Mutating a minibinder against a Spirochaetales RidA family protein

The target was a RidA family protein from Spirochaetales.

Target sequence: MSIEYVETGKAPEAFGPFSQATKSGGWVFTSGAMPLNPSDGSLISGGIAEQTRQTLKNLNSVLSEAGSSLSKVMLITVYLTNMEEFSEMNTVYGEFFSENCPARATVGVNALAKDAKVEMQAVALS

Starting binder sequence: SLREQAEAIARTTKAEMEAAAPTPVEVEVTDIEVNDEPDLKIITLDFLIYEGDEEIPGRMSLPMS

Backbone model:
């Protein structure tokens, strides 16, 4: 079974040697979605709430191109550079996941690319 | 180190996929690639999902700084 490589202009272009997602056998594996403007790849302005919202929009755009959606995510991993911002992140996250939420891990890290406050990676069915 | 972080993420990702999947699966991490450049640090995981008689390959990358 071969890997399909997912690319869409509706989400930020990959800025390294990776694809926005891979798809195989009805499974979708996104790379880390980040709070970047889809049009030019720049980090959006604002704090954790604005960055969380953009990250989830970008994630959904990649999932949609892969024939999936946020509603078909079974596992999501959230990376934060400041765990004190967890509650504010979580409030925005709840706007996108309100019923039958996926399994989730939230992980603190020292840094993320482009000085992002948040990054999310999803595993979904298509 | 970035390598140690990548190995921890690989173990967690394997365990979480095996727990979350709607059908019984086994996940094997087949490669962990670490790009550790001063201005671009990326973790890439390659893996196989064993689901029934199928072997399903996957790859994901995490830009870390």
């Amino acid at each position: 079974m071969s890997i399909e490589y997912v690319e869409t202009g509706k989400a930020p272009e990959a800025f390294g040697p990776f694809s926005q997602a891979t798809k195989s056998g009805g499974w979708v594996f996104t790379s880390g979605a980040m709070p970047l403007n889809p049009s030019d790849g720049s980090l959006i302005s604002g704090g954790i709430a604005e960055q969380t919202r953009q990250t989830l929009k970008n994630l959904n755009s990649v999932l949609s191109e892969a024939g999936s959606s946020l509603s078909k995510v079974m596992l999501i991993t959230v990376y934060l550079t400041n765990m004190e911002e967890f509650s504010e992140m979580n409030t925005v996250y709840g706007e996108f996941f309100s019923e039958n939420c996926p399994a989730r891990a939230t992980v603190g890290v020292n840094a993320l690319a482009k000085d992002a406050k948040v990054e999310m990676q999803a595993v979904a069915l298509s | 180190s970035l390598r140690e972080q990548a190995e921890a993420i690989a173990r967690t990702t394997k365990a979480e996929m095996e727990a979350a999947a709607p059908t019984p699966v086994e996940v094997e991490v087949t490669d962990i690639e670490v790009n550790d450049e001063p201005d671009l640090k990326i973790i890439t995981l390659d893996f196989l999902i064993y689901e029934g008689d199928e072997e399903i390959p996957g790859r994901m990358s995490l830009p870390m700084s």

All structures and mutation effects described here were predicted by computation, and none was measured.

1. The first round paired p.Ile9Pro with p.Leu40Pro. In the starting binder, Ile9 in the helix grazed target Tyr79, and Leu40 in strand 2 rested on target Phe15. With both mutations made, the binder was predicted to bind far worse, so the starting design remained the template. Pro9 had no stable contact, and Pro40 lay against target Ala111, Leu112 and Ala113. Proline lacks the backbone NH that helices and sheets use for hydrogen bonding, so either mutation could have been responsible.

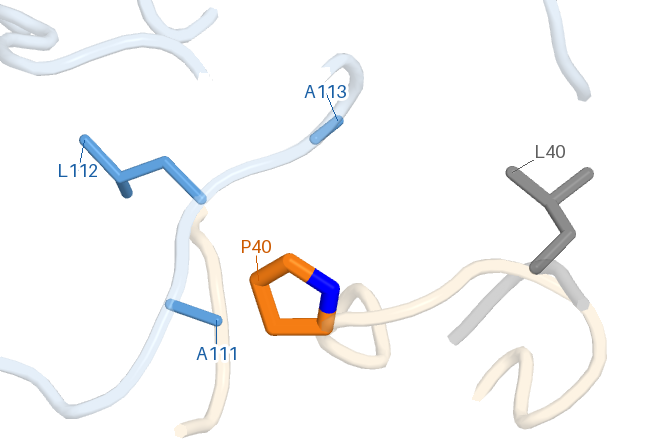
Binder p.Leu40Pro near target Ala111, Leu112 and Ala113, with the old binder laid onto the new pose (old side chain gray, new one orange, target residues blue). Only one of the repeated predictions is pictured each time, with dashes for its possible hydrogen bonds; some don't hold up in repeat predictions, and the text doesn't count them.

2. Mutation p.Met60Glu replaced a strand 3 methionine that sat against target Phe29 and Gln121. The predicted binding outlook was strongly negative. Glu60 only brushed those residues and target Thr30 and Ser31. A carboxylate is costly to pull out of water, and this partly hydrophobic site probably offered little in return.

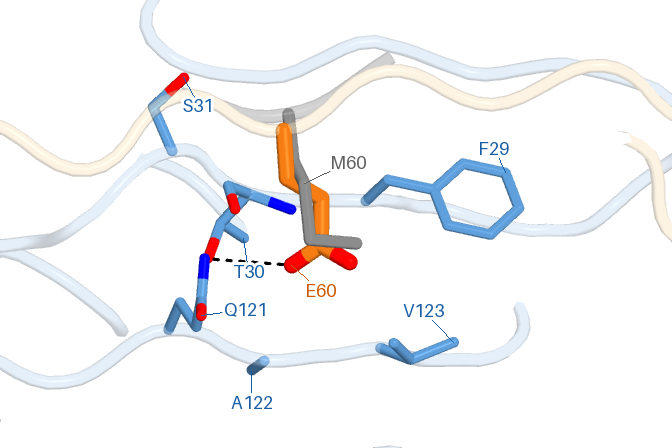
Binder p.Met60Glu among target Phe29, Thr30, Ser31 and Gln121.

3. Next, p.Phe47Tyr added a hydroxyl to the strand 2 ring that leaned on target Phe29. Honestly, the mutant looked like a big step backward in the prediction. The binder could no longer be placed reliably, leaving no contacts to interpret. Perhaps the hydroxyl lacked room or a hydrogen-bonding partner.

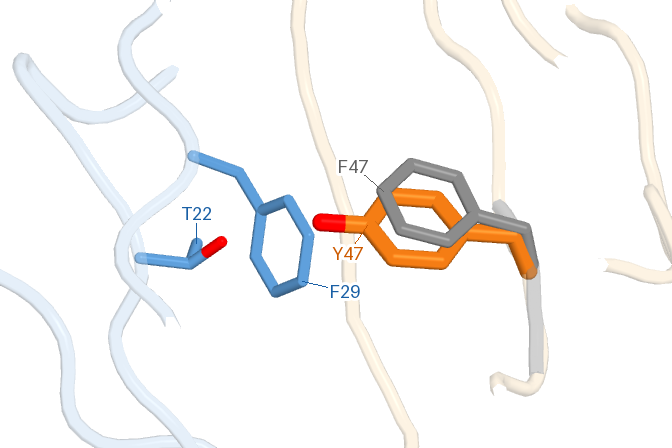
Binder p.Phe47Tyr, laid onto the template's pose, with target Thr22 and Phe29.

4. Mutation p.Ile56Pro changed a strand 3 residue nestled against target Met1, Ser24 and Trp27. Adding it was expected to make binding much weaker. No trustworthy bound arrangement emerged. Proline may have both reduced the hydrophobic contact and distorted the strand, especially directly before binder Pro57.

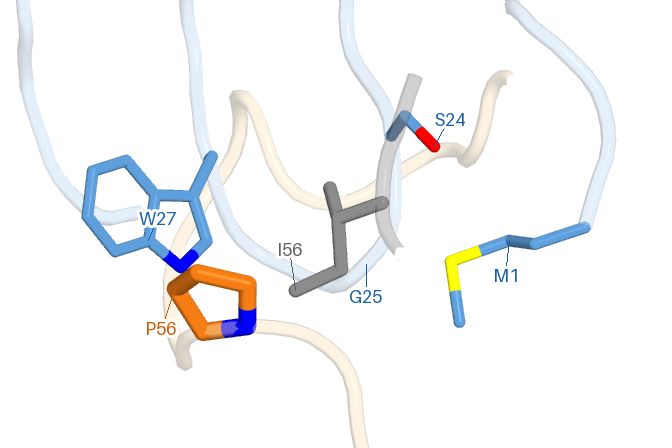
Binder p.Ile56Pro, laid onto the template's pose, with target Met1, Ser24 and Trp27.

5. Mutation p.Met64His altered a loop residue that lay on target Val109 and Leu112 and formed backbone-to-backbone hydrogen bonds with target Leu112 and Ala113. Against the template, the variant lost heavily on predicted affinity. His64 touched target Tyr79 and Leu112 and hydrogen-bonded to Glu119, but the backbone pairing and Val109 contact were gone. The new polar bond apparently could not make up for them.

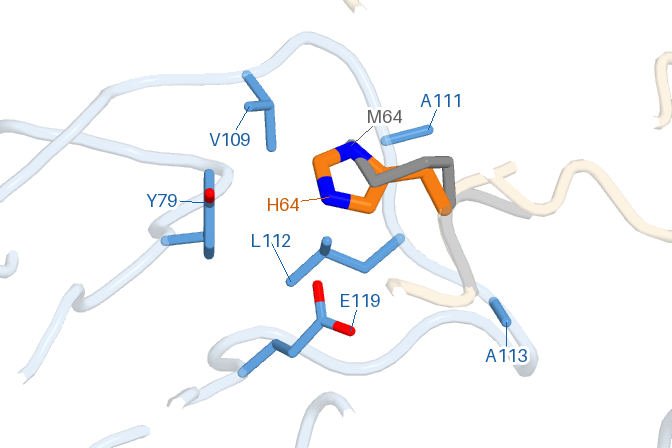
Binder p.Met64His with target Tyr79, Val109, Leu112, Ala113 and Glu119.

6. Mutation p.Glu54Arg reversed the charge of a strand 3 residue that only skimmed target Met1. With this change, the binder was predicted to bind better, and it became the template. Arg54 hydrogen-bonded to the backbone of target Gly25, while binder Glu51 lost its bond to target Trp27. Unlike glutamate, arginine can donate a hydrogen bond to a backbone carbonyl, which plausibly explained the gain.

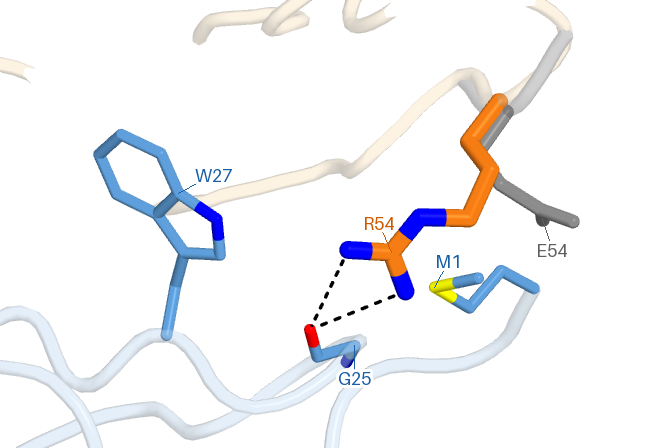
Binder p.Glu54Arg beside target Met1, Gly25 and Trp27.

7. This round combined p.Ser61Asp and p.Pro63Leu in strand 3. Ser61 touched target Phe18 and bonded through its backbone to target Ser31 and Gly32, while Pro63 sat against target Phe15, Phe18 and Met34. The computed outlook was negative, and the pair was dropped. Both new residues kept those contacts, and Leu63 added a backbone bond to target Glu119. However, binder Met64 lost its contact with target Val109 and its backbone bond to Leu112. That disturbance or the new charge may have been the cost.

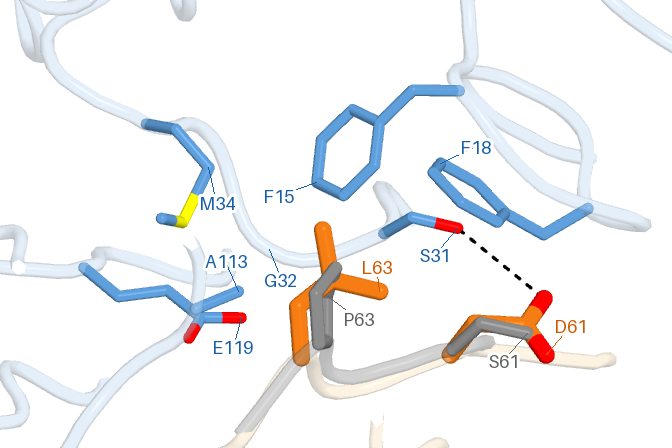
Binder p.Ser61Asp and p.Pro63Leu with target Phe15, Phe18, Ser31, Gly32, Met34 and Glu119.

8. Mutations p.Glu51Ala and p.Arg59Met came together. Glu51 in strand 2 lightly touched target Trp27, and the backbone of Arg59 in strand 3 bonded to target Thr22. Frankly, the modelled mutant looked like a major setback. Met59 kept the backbone bond and Ala51 made no lasting contact, while binder Ala21 and Pro22 came away from target Trp27 and Leu125, respectively. That loop may have shifted, but neither mutation could be singled out.

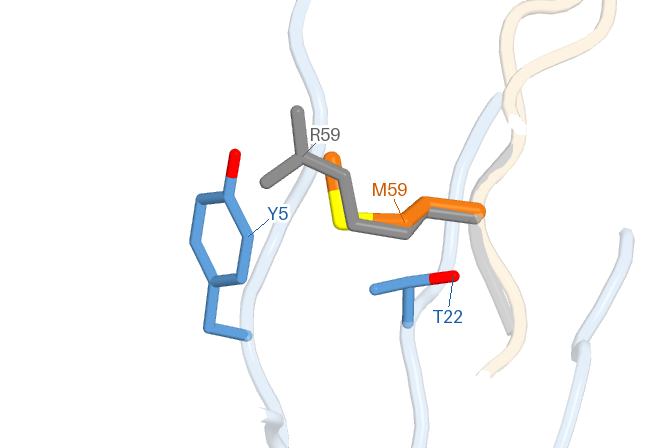
Binder p.Arg59Met beside target Tyr5 and Thr22.

9. The next pair was p.Thr13Gln and p.Arg59Ile. Thr13 in the helix had no consistent target contact, and Arg59 had its backbone bond to target Thr22. Adding both was predicted to tighten binding, and they joined Arg54 in the template. Ile59 kept the bond and also nestled against target Ile3 and Thr22, while Gln13 grazed target Leu75, Gln121 and Val123. Beta-branched isoleucine suits a strand and may have helped, though its share of the gain was never isolated.

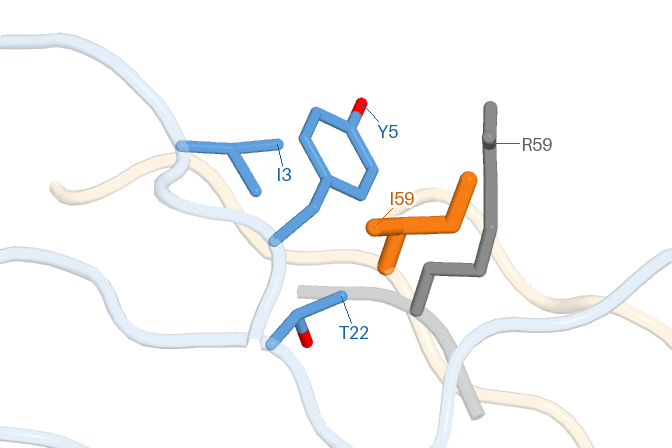
Binder p.Arg59Ile with target Ile3, Tyr5 and Thr22.

10. Mutation p.Pro63Thr replaced a proline that, in this template's model, lay against target Tyr79 and Glu119. The variant roughly tied with the template on predicted affinity and was not kept. Thr63 touched target Phe15 and Phe18 and bonded to Glu119 through both backbone and side chain. Those bonds may only have repaid the cost of taking polar groups out of water.

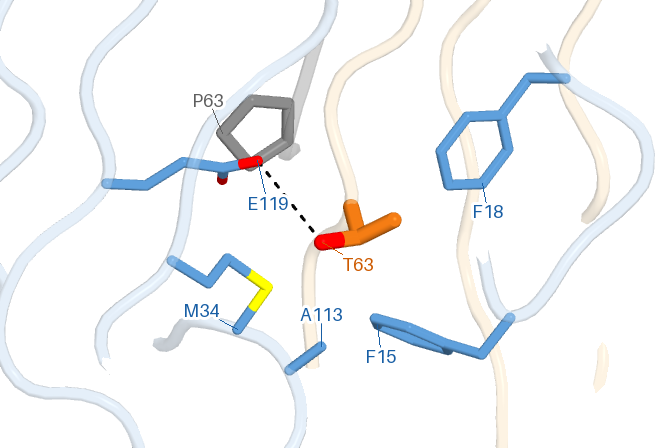
Binder p.Pro63Thr near target Phe15, Phe18 and Glu119, with the old binder laid onto the new pose.

11. Mutation p.Pro22Phe changed the loop proline resting on target Leu125. With it in place, the binder was predicted to bind far worse. Its position on the target became uncertain, so contacts offered no explanation. The loop may have needed proline's rigidity or lacked space for a phenyl ring.

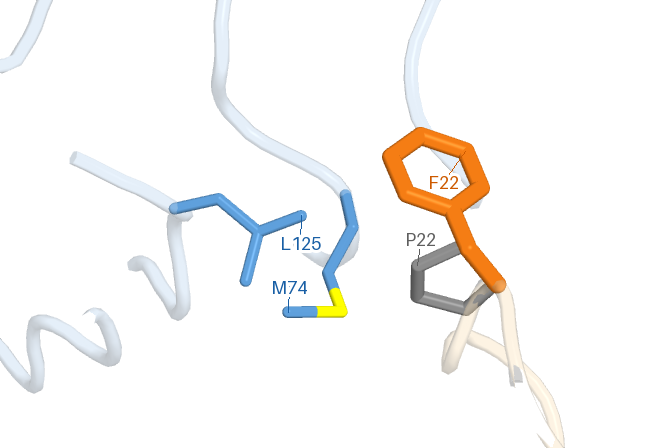
Binder p.Pro22Phe, laid onto the template's pose, with target Met74 and Leu125.

12. This round joined p.Gln13Leu with p.Met60Phe. Gln13 had been brushing target Leu75, Gln121 and Val123, and Met60 lay on target Phe29. The predicted outlook was neutral, so the template stood. Leu13 just reached target Gln121, and Phe60 settled against target Thr30 and Gln121. Binder Met17 traded target Phe29 for Val123, suggesting that packing was rearranged without net benefit.

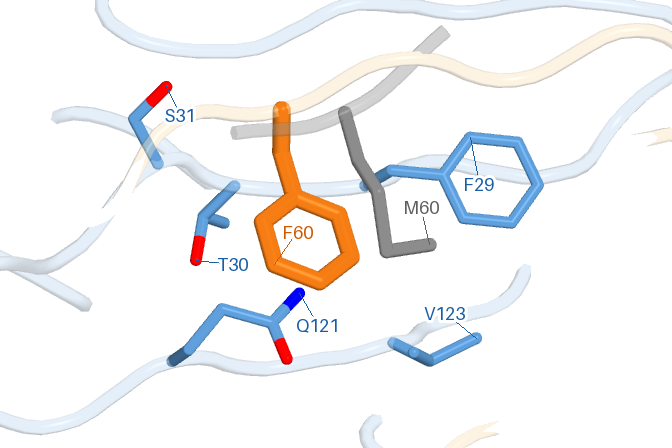
Binder p.Met60Phe among target Phe29, Thr30, Gln121 and Val123.

13. Mutation p.Glu16Asp shortened a helix side chain that leaned on target Leu75. Honestly, the prediction looked like a wash, and Glu16 stayed. Asp16 still reached the same leucine, so the extra methylene seemed dispensable.

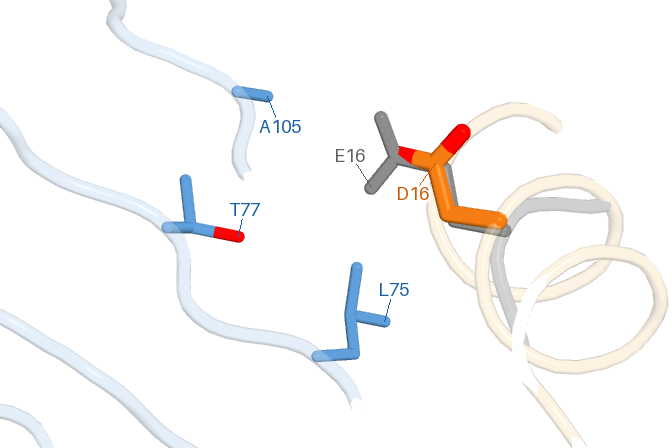
Binder p.Glu16Asp near target Leu75, Thr77 and Ala105.

14. Mutation p.Met60Gln put an amide in place of the methionine on target Phe29. Adding it was expected to leave binding about the same, and it was not carried forward. Gln60 held that contact and hydrogen-bonded to the backbone of target Thr30 and Ala122. Since glutamine resembles glutamate in shape, the trouble in round 2 was probably charge more than polarity, although the templates differed.

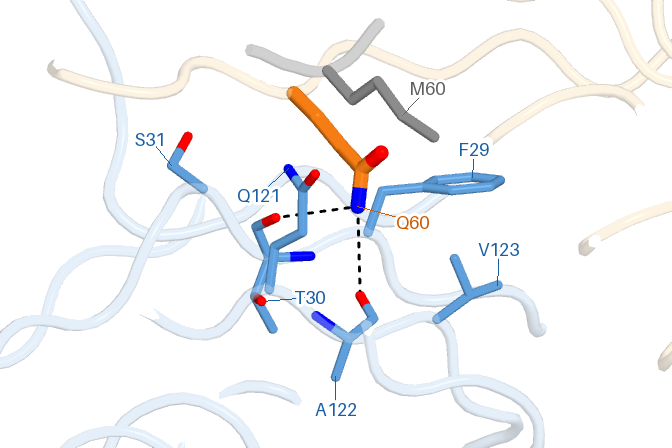
Binder p.Met60Gln with target Phe29, Thr30, Gln121 and Ala122.

15. Mutation p.Asp39Glu lengthened a loop residue in marginal contact with target Ala113. Against the template, the variant came out about level on computed affinity and was set aside. Glu39 was just as peripheral, so the same charge on a longer arm probably had nothing new to engage.

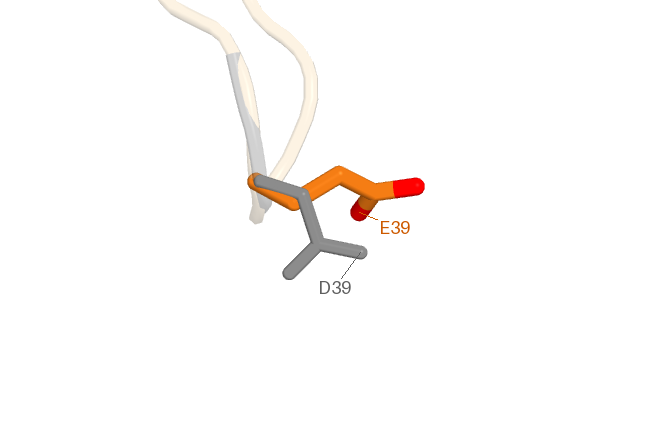
Binder p.Asp39Glu, with no target residue close enough to be drawn.

16. Mutation p.Ile49Val trimmed a strand 2 residue lying against target Trp27 and Phe29. With this change, the binder was predicted to bind better, and it became the template. Val49 kept both aromatic partners. Elsewhere, binder Ile9 met target Tyr79 and binder Gln13 hydrogen-bonded to target Thr77 and Gln121, while some contacts, including binder Pro22 with target Leu125, lapsed. The smaller side chain may have let the binder seat better, but similar helix contacts had appeared in round 10 without a gain.

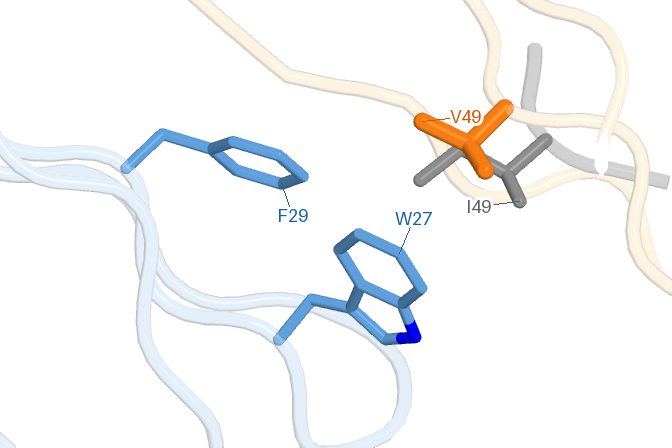
Binder p.Ile49Val against target Trp27 and Phe29.

17. Mutation p.Met60Phe was then tried alone, on a template where Met60 contacted target Gln121. The modelled outlook was neutral, and methionine stayed. Phe60 touched target Thr30 and Gln121, while binder Met17 again lost target Phe29. The site appeared to accommodate a ring, with gained and lost packing roughly cancelling.

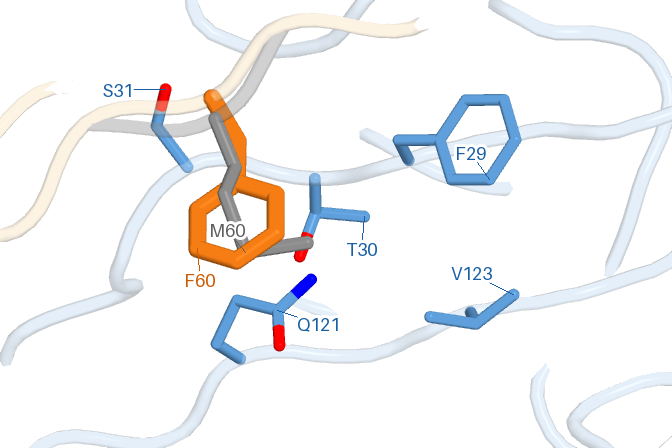
Binder p.Met60Phe beside target Phe29, Thr30, Ser31 and Gln121.

18. Mutation p.Glu16Leu removed the charge from a helix residue now resting on target Leu75 and Ala105. In truth, the predicted effect looked negligible, and the template was retained. Leu16 kept both contacts, while binder Gln13 lost its bond to target Gln121. Together with the aspartate result, this suggested that modest packing sufficed here, with or without a charge.

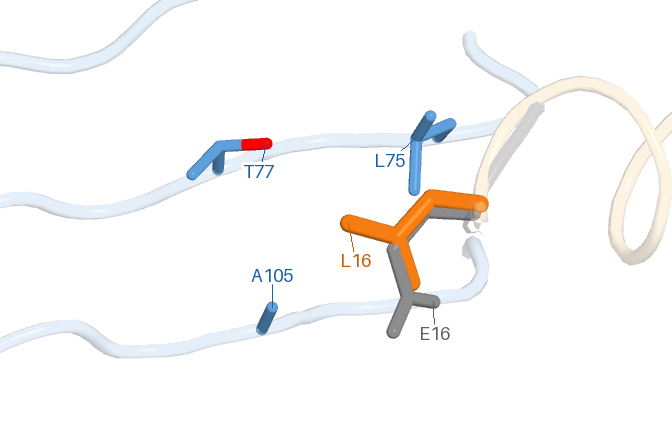
Binder p.Glu16Leu near target Leu75, Thr77 and Ala105.

The best design overall came from round 16 and carried p.Thr13Gln, p.Ile49Val, p.Glu54Arg and p.Arg59Ile. It was predicted to bind far better than the starting binder, with a confidently modelled interface.

Final binder sequence: SLREQAEAIARTQKAEMEAAAPTPVEVEVTDIEVNDEPDLKIITLDFLVYEGDREIPGIMSLPMS

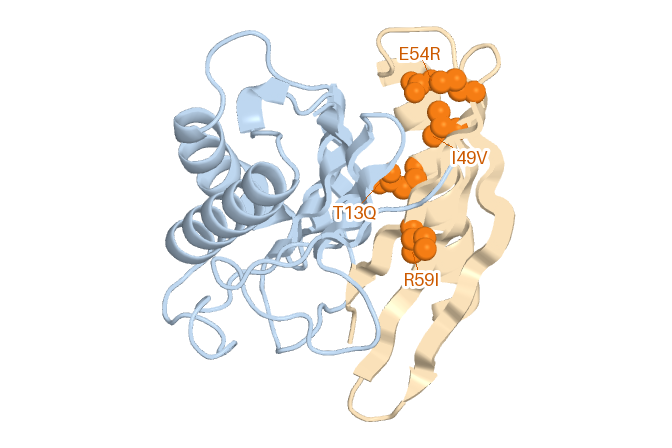
The whole final complex, with the target pale blue, the binder pale orange and the side chains that differ from the start as orange spheres.

For this target, the predictions favored an extended binder segment held by backbone hydrogen bonds: Ile59 to target Thr22, Ser61 to target Ser31 and Gly32, and Met64 to target Ala113. Around it they favored well-fitted hydrophobic side chains. Binder Phe47, Val49 and Ile56 covered the target's Trp27 and Phe29 patch, with valine preferred to isoleucine at 49. Binder Leu40, Ile42 and Pro63 covered the target's Phe15 and Phe18 patch, and binder Met64 lay on target Val109 and Leu112.

The predictions also favored arginine at binder position 54, within reach of the target's Gly25 backbone, and Gln13 and Ile59 as introduced together. Other binder positions were permissive: 16 accepted Glu, Asp or Leu, 39 either acid, 60 uncharged Met, Phe or Gln, and 63 Pro or Thr.

The binder changes they disfavored were glutamate at 60, tyrosine at 47, proline at 56, histidine at 64 and phenylalanine at 22. The combinations Pro9 with Pro40, Asp61 with Leu63, and Ala51 with Met59 also fared poorly. An extra hydrogen bond did not reliably improve predicted binding, so the existing backbone pairing and hydrophobic fit looked like the first things to preserve.